Side-chain replacements in a minibinder against a bacterial alpha/beta fold hydrolase

The target was a bacterial alpha/beta fold hydrolase.

Target sequence: MPEHPVTFSAGNLRLEGMYLRARSPKPQPAVICHPHPAYGGTMDNNVVMAAAGALQETGHSTLRFNFRGVGGSEGQYGGGTGEIEDVQAAIGFVLDEEGDVPVVLVGYSFGAWVTAKMLEGDDSVAHVILIAPPTAMFDLSPLLNDGRERSRHIIVGERDQFCDRESLQQIYDRLPEPKSMRVIPRADHFFFMHEDSLIEAIKEAVADHSPL

Starting binder sequence: MEELEEAVDKAVKKAIKLFKKGKLSEEEMFEVYYEAYKILQELRKEYYRRMRRRKGDDDDDDEFFRF

Here is the predicted structure of the unmutated complex.
Amino acid sequence: MPEHPVTFSAGNLRLEGMYLRARSPKPQPAVICHPHPAYGGTMDNNVVMAAAGALQETGHSTLRFNFRGVGGSEGQYGGGTGEIEDVQAAIGFVLDEEGDVPVVLVGYSFGAWVTAKMLEGDDSVAHVILIAPPTAMFDLSPLLNDGRERSRHIIVGERDQFCDRESLQQIYDRLPEPKSMRVIPRADHFFFMHEDSLIEAIKEAVADHSPL
Amino acid sequence: MEELEEAVDKAVKKAIKLFKKGKLSEEEMFEVYYEAYKILQELRKEYYRRMRRRKGDDDDDDEFFRF
């Protein structure tokens, strides 16, 4: 079943995305956030596409979307703040389509940072997957302000150039359970040549979900 | 190809160290990120072009690499 184009509103902005609705009677829709918009990040990024594929293969509806100012999405780069609103709108879209169901939120690189900042006020996300959180460039400590009940999964390349592993480990150690961290051998921040391992790590993260 | 990948990796790691010392701006570090991404993406495309399916791929759609 192919993905199809959709649009949805983030305030007064129209955003574009690619949506696939799972045929499962109990899908958990996934929303996938791309890396930095000004530096090649779009919903078509290799990691975003790998995450969408992995989640589709495990029975999840998927929405990958372009942040404000990217591709066919209106507006302009919001510095990380406007992008929080975009994530909230994308979650709203999948809930409108699928009802009051648990949401899987996936953020890659910049998208992981936006996700980390968005979670504190959110009641809809039951499972968070952060791929390559860029602790060498961004402060990911907002993740620690989120006390909501949800699973938290980190996937990072062993050779990730933008990850300060000590900082990441300190944050991870303080995250509430359930949580996991998967380090992909020999992968760097971009996962080129390691997309299959990334796909398997994502599938493992969603397989560990407790239905609470 | 491995040599170029390793050179890119070393360059990025050195740039990160300069960034942490305050010797690169955020914008300059993002430019390093973007150049690394573009180079590595081109190397990935070239790698998979050389490693096409054993039976011969009869179109441009390499299902593992449509990103």
């Amino acid at each position: 079943m192919p993905e199809h184009p959709v649009t949805f509103s983030a305030g007064n902005l129209r955003l574009e995305g690619m949506y696939l609705r799972a045929r499962s009677p109990k899908p958990q829709p996934a929303v996938i956030c791309h890396p930095h918009p000004a530096y090649g990040g779009t919903m078509d990024n290799n990691v975003v596409m790998a995450a969408a594929g992995a989640l589709q293969e495990t029975g999840h509806s998927t929405l990958r979307f372009n942040f404000r100012g990217v591709g066919g999405s209106e507006g302009q780069y919001g510095g990380g703040t406007g992008e929080i609103e975009d994530v909230q709108a994308a979650i709203g879209f999948v809930l409108d389509e699928e009802g009051d169901v648990p949401v899987v939120l996936v953020g890659y690189s910049f998208g992981a940072w936006v996700t980390a900042k968005m979670l504190e006020g959110d009641d809809s996300v039951a499972h968070v997957i952060l791929i390559a959180p860029p602790t060498a460039m961004f402060d990911l400590s907002p993740l620690l302000n989120d006390g909501r009940e949800r699973s938290r999964h980190i996937i990072v390349g062993e050779r990730d150039q933008f990850c300060d592993r000590e900082s990441l480990q300190q944050i991870y150690d303080r995250l509430p359970e359930p949580k996991s961290m998967r380090v992909i051998p020999r992968a760097d921040h971009f996962f080129f040549m390691h997309e299959d391992s990334l796909i398997e790590a994502i599938k493992e993260a969603v397989a560990d979900h407790s239905p609470l | 190809m491995e040599e170029l990948e390793e050179a890119v990796d070393k360059a990025v790691k050195k740039a990160i160290k300069l960034f942490k010392k305050g010797k690169l701006s955020e914008e300059e570090m993002f430019e390093v990120y973007y150049e690394a991404y573009k180079i590595l993406q081109e190397l990935r495309k070239e790698y998979y072009r050389r490693m096409r399916r054993r039976k011969g791929d009869d179109d441009d759609d390499d299902e593992f690499f449509r990103f």

All structures were generated by computer, and their effects on binding were predicted rather than measured.

In round 1, engineering Phe19→Ile + Tyr34→Trp into the starting binder greatly loosened predicted binding. Phe19, in the binder's first helix, had rested against target Met137, and Tyr34, in the second, against target Tyr39 and Gly40. The variant could not be placed reliably on the target. Branched isoleucine or bulky tryptophan may have fitted poorly, but their effects could not be separated.

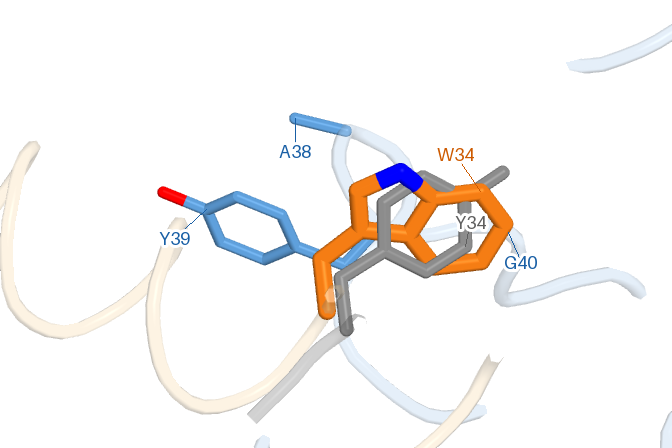
Tyr34→Trp with target Ala38, Tyr39 and Gly40; close-ups show the old side chain in gray, the new one in orange and target residues in blue. These views use one predicted model apiece and draw its polar contacts as dashes; some don't hold up in repeat predictions, and the text doesn't count them.

When Gln41→Phe was introduced in round 2, predicted binding held about steady. Both side chains lay against target Phe192 from the second helix, so an aromatic partner for that ring brought no evident advantage. The starting design remained the current lead.

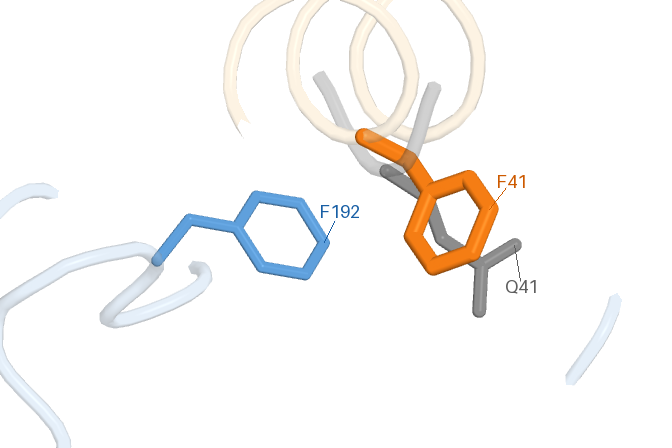
Gln41→Phe with target Phe192.

Relative to the current lead, Tyr34→Pro + Arg44→Val sharply weakened the predicted association in round 3, and no dependable binding geometry emerged. Arg44, further along the second helix, had contacted target Phe192 and formed a salt bridge with target Glu195. Valine cannot make that bridge, and proline tends to disrupt helices, so either replacement could have been responsible.

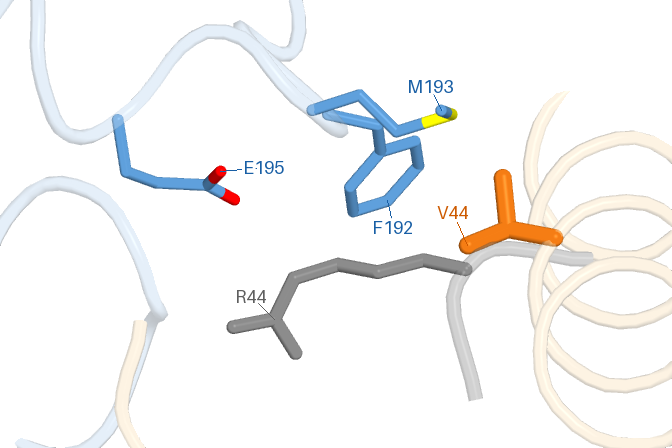
Arg44→Val with target Phe192, Met193 and Glu195.

Engineered alone into the current lead in round 4, Tyr34→Glu loosened predicted binding. The tyrosine had covered target Tyr39 and Gly40, whereas glutamate only grazed target Ala38. This loop appeared to suit a flat ring better than a flexible, charged side chain, and Tyr34 was retained.

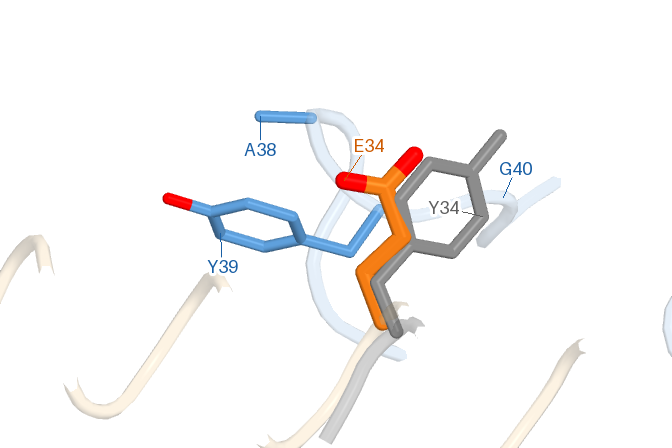
Tyr34→Glu with target Ala38, Tyr39 and Gly40.

Introducing Glu26→Lys in round 5 gave tighter predicted binding. Glu26, early in the second helix, had hardly reached target Met137. Lysine lay along target Met137 and Phe138 and hydrogen-bonded to the Met137 backbone. Its amine can donate a bond to a backbone carbonyl, which glutamate's carboxylate cannot, and this probably explained the gain. Other contacts shifted, with binder Ile16 and Lys20 leaving target Ala136. The variant became the current lead.

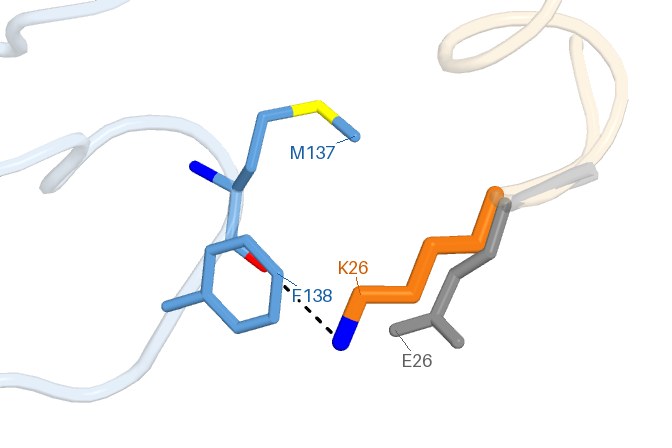
Glu26→Lys with target Met137 and Phe138.

Compared with that lead, Tyr33→Phe + Gln41→His greatly weakened the predicted association in round 6. Tyr33, in the second helix, had nestled among target Tyr39, Phe162, His189 and Phe190; phenylalanine kept all but Tyr39. His41 met target Phe192, which Gln41 had by then only brushed, while binder Lys26 lost its hydrogen bond and packing with target Met137. Removing the tyrosine hydroxyl may have shifted the helix, although a histidine effect could not be excluded.

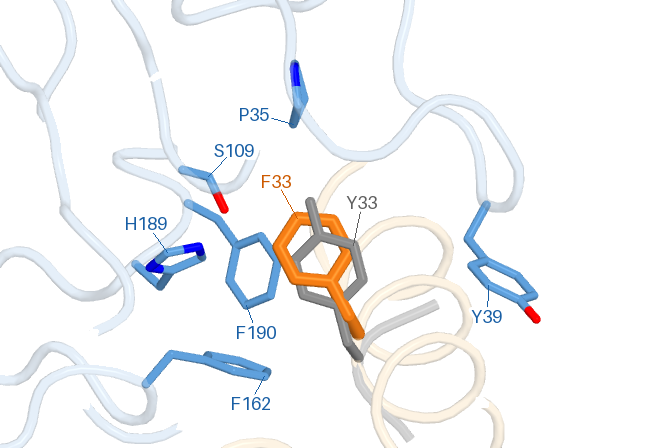
Tyr33→Phe with target Pro35, Tyr39, Ser109, Phe162, His189 and Phe190.

In round 7, engineering Lys26→Phe into the current lead markedly loosened predicted binding and left the binder's position uncertain. Phenylalanine might have been expected to suit the nonpolar side chains of target Met137 and Phe138, but it cannot hydrogen-bond to the Met137 backbone. The result suggested that this site needed a slender side chain with a donor at its tip.

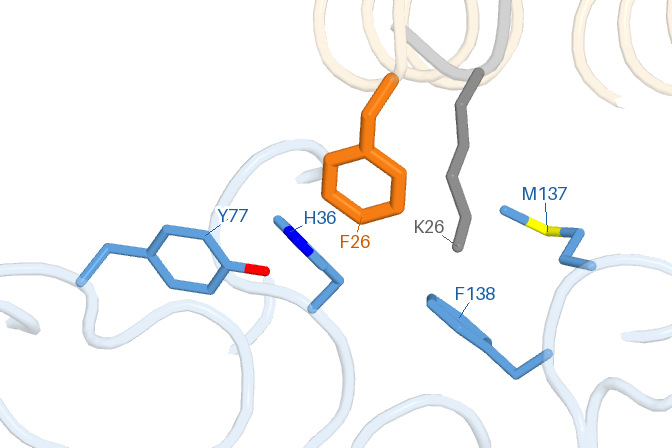
Lys26→Phe with target His36, Tyr77, Met137 and Phe138.

When Phe30→His was introduced in round 8, predicted binding became far looser, with no credible arrangement of the complex. From the second helix, Phe30 had fitted against target His36, Tyr39, Met137 and Phe138. Histidine is smaller and more polar, and probably filled this largely hydrophobic site less well.

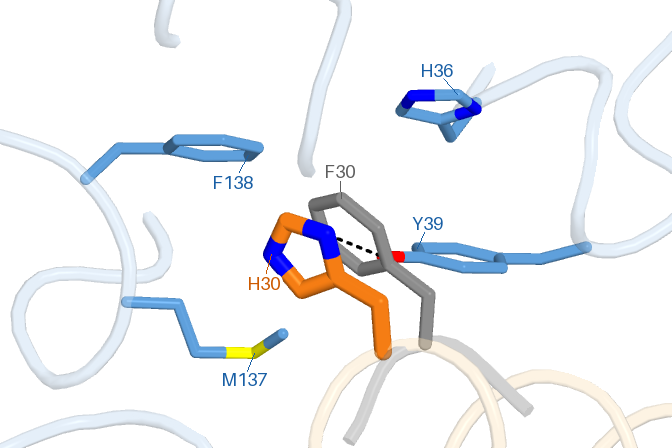
Phe30→His with target His36, Tyr39, Met137 and Phe138.

Relative to the current lead, Tyr33→Ile severely weakened the predicted association in round 9, and the binder could not be positioned with confidence. Short, branched isoleucine lacks both the ring and the hydroxyl that tyrosine had placed among target Tyr39, Phe162, His189 and Phe190. Together with round 6, this suggested that hydrophobicity alone was insufficient here.

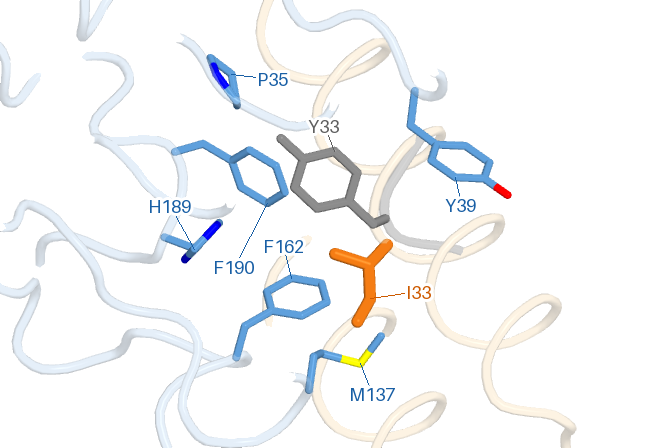
Tyr33→Ile laid onto the earlier design's pose, with target Pro35, Tyr39, Met137, Phe162, His189 and Phe190.

Engineered into the current lead in round 10, Lys26→Trp + Phe67→Lys greatly loosened predicted binding and yielded no trustworthy complex. Tryptophan replaced the flexible lysine that had bonded to the target Met137 backbone. At the binder's C-terminus, a charged residue replaced a ring that had touched target Met49, Ala50, Glu195 and Ile199. The outcome agreed with round 7, but could not be assigned to either replacement.

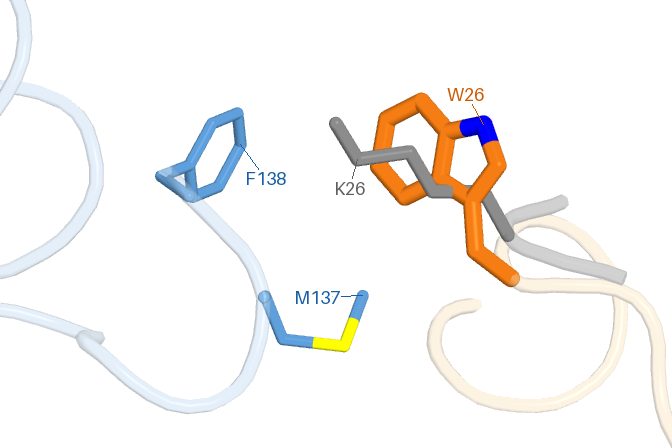
Lys26→Trp laid onto the earlier design's pose, with target Met137 and Phe138.

Introducing Ala36→Phe in round 11 gave much looser predicted binding, and the binding mode was unresolved. The methyl group of Ala36, in the second helix, had sat directly against target Phe190. There was probably no room for a ring where the two proteins approached so closely.

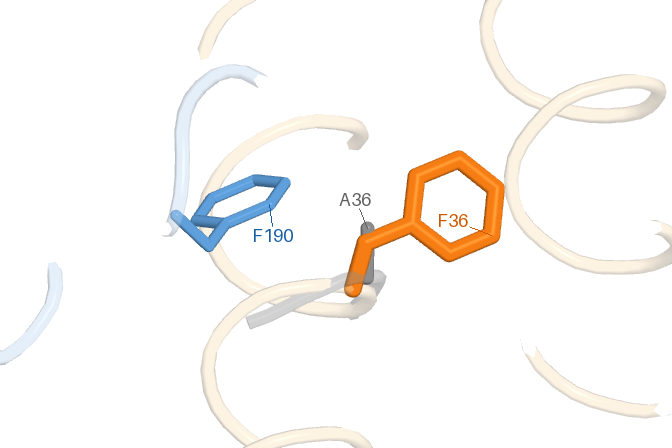
Ala36→Phe with target Phe190.

Against the current lead, Phe19→Leu + Phe67→Ile sharply weakened the predicted association in round 12, again without a reliable placement. Both replacements exchanged a ring for a smaller aliphatic group, one beside target Met137 and the other at the patch around target Met49 and Ile199. As in round 1, the loss of an aromatic residue at position 19 was a possible but unisolated cause.

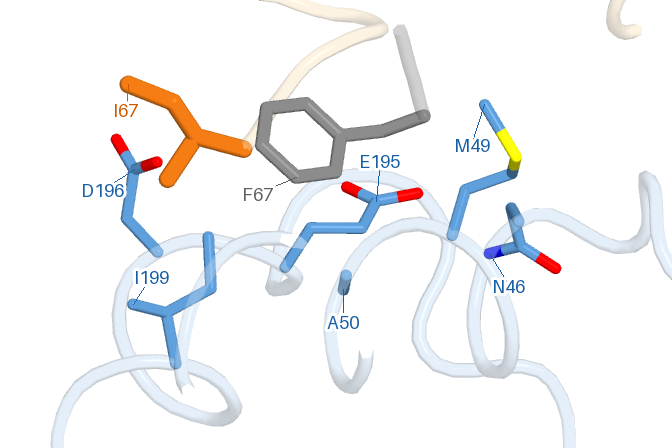
Phe67→Ile laid onto the earlier design's pose, with target Asn46, Met49, Ala50, Glu195, Asp196 and Ile199.

In round 13, engineering Phe19→Tyr + Phe64→Tyr into the current lead tightened predicted binding. Tyr19 kept a ring against target Met137, while position 64, late in the second helix, made no persistent target contact before or after. Binder Ile16 lost contact with target Gln161, and binder Phe67 with target Met49 and Ala50. These changes did not explain the improvement, and neither tyrosine could be credited alone. Both were carried forward in the new lead.

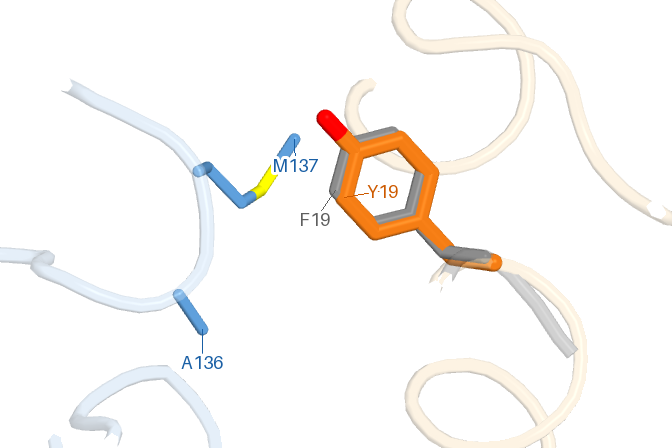
Phe19→Tyr with target Ala136 and Met137.

When Asp9→Glu was introduced in round 14, predicted binding became far looser. Asp9, in the first helix, had hydrogen-bonded to target Gln161, despite lying near the like charge of target Asp188. Glutamate only skimmed target Arg159 and Gln161. Binder Lys13 also left Gln161, and a salt bridge gained between binder Lys20 and target Asp164 did not compensate. Since the charge was unchanged, the extra methylene probably carried the carboxylate out of bonding position.

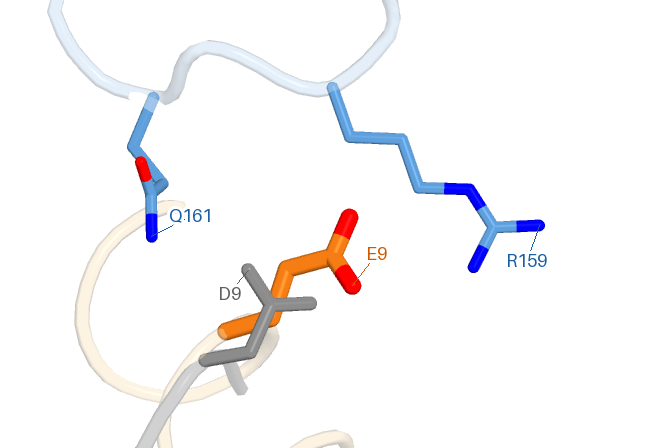
Asp9→Glu with target Arg159 and Gln161.

Relative to the current lead, Gln41→Asn greatly weakened the predicted association in round 15 and left the docking in doubt. Gln41 had been resting on target Phe192. Asparagine is shorter and less favorable in helices, which might explain why it failed where phenylalanine had been tolerated in the starting design. That modest contact alone did not account for so large a loss.

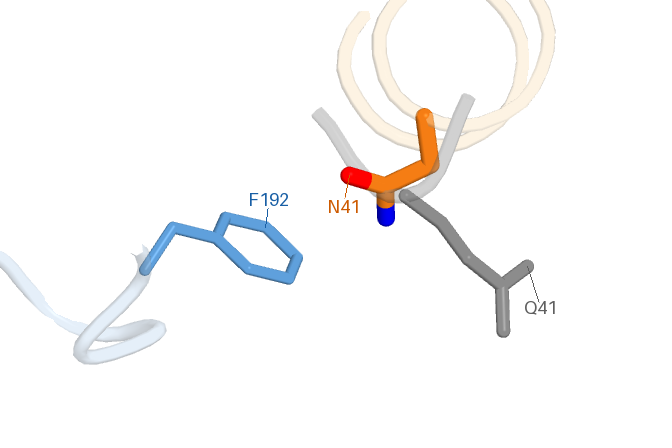
Gln41→Asn with target Phe192.

Engineered into the current lead in round 16, Glu5→Ala tightened predicted binding. Glu5, near the start of the first helix, had made no lasting target contact, whereas alanine packed against target Phe192. Binder Leu43 also gained contact with Phe192, binder Tyr37 exchanged Phe192 for target Gly40, and binder Arg44 reached target Asn46. A small, uncharged side chain may have let both helices settle around the Phe192 ring. This variant became the current lead.

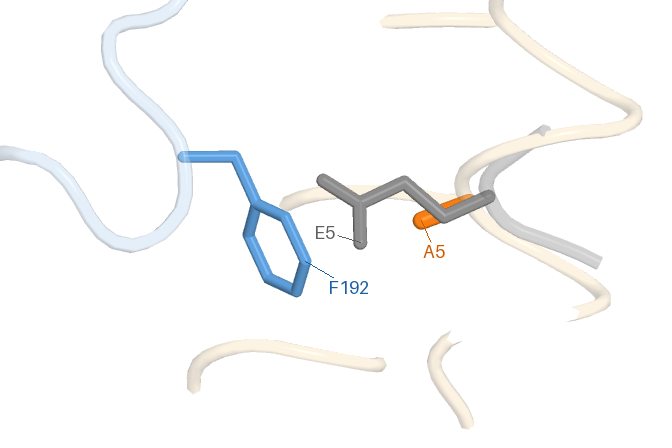
Glu5→Ala with target Phe192.

Introducing Lys26→Leu + Met29→Ala in round 17 gave much looser predicted binding. Leucine still touched target Met137 but made no backbone hydrogen bond. Met29, in the second helix, had spanned target Met137 and Phe162, whereas alanine scarcely reached Met137. Binder Ile16 gained a Met137 contact, which did not offset the changes. Both the lost bond and the lost packing may have contributed.

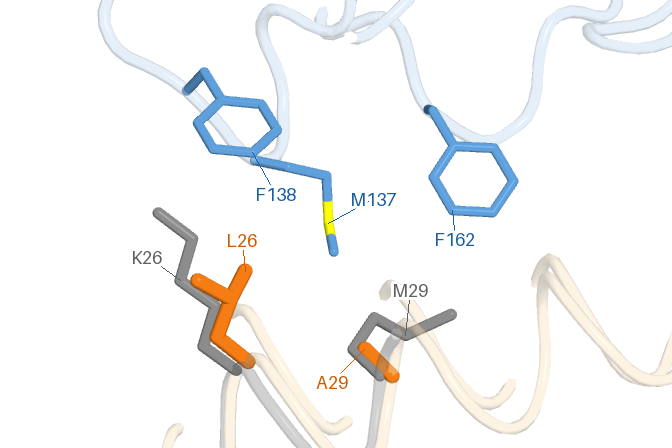
Lys26→Leu + Met29→Ala with target Met137, Phe138 and Phe162.

Compared with the current lead, Val12→Pro severely weakened the predicted association in round 18, and no convincing complex was obtained. Val12 had packed against target Gln161 and Phe162 from the middle of the first helix. Proline lacks the backbone amide hydrogen that a helix needs, so it probably distorted this part of the binding face.

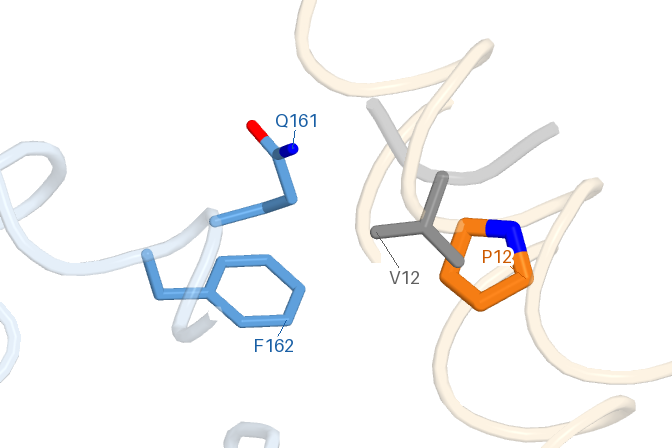
Val12→Pro with target Gln161 and Phe162.

The best design overall was the lead from round 16, carrying Glu5→Ala + Phe19→Tyr + Glu26→Lys + Phe64→Tyr. It was predicted to bind far better than the starting design, and its interface was modelled with confidence.

Final binder sequence: MEELAEAVDKAVKKAIKLYKKGKLSKEEMFEVYYEAYKILQELRKEYYRRMRRRKGDDDDDDEYFRF

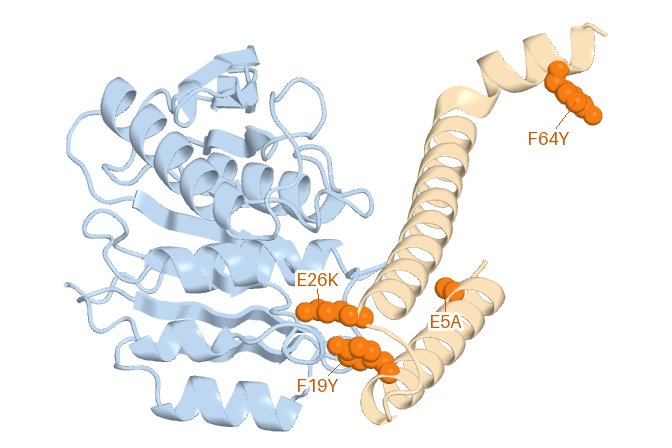
The whole final complex, with the target in pale blue, the binder in pale orange and side chains that differ from the start as orange spheres.

Overall, the predictions favored a binder that covered the target's hydrophobic loop residues with closely fitted side chains. The second helix carried most of the interface. Its aromatic core was Phe30 against target His36, Tyr39, Met137 and Phe138; Tyr33 among target Tyr39, Phe162, His189 and Phe190; and Tyr34 over target Tyr39 and Gly40. Binder Met29 spanned target Met137 and Phe162. Binder Tyr37, Leu40, Leu43 and Tyr47, which were never varied, extended the surface across target Phe190, Phe192 and Met193. In the first helix, Val12 and Ile16 met target Phe162, and an aromatic residue appeared to be preferred at position 19, beside target Met137.

Around this core, the predictions favored alanine at binder positions 5 and 36, facing target Phe192 and Phe190. They also favored polar groups of the appropriate reach: Asp9 for target Gln161 and Lys26 for the target Met137 backbone. Binder Arg44 kept its salt bridge to target Glu195, although its contribution was not isolated. The changes to avoid in the binder, on these predictions, were bulk at position 36, hydrophobic substitutes for Lys26, a longer acid at position 9, asparagine at position 41, non-aromatic or more polar substitutes for the core rings, and proline within either helix.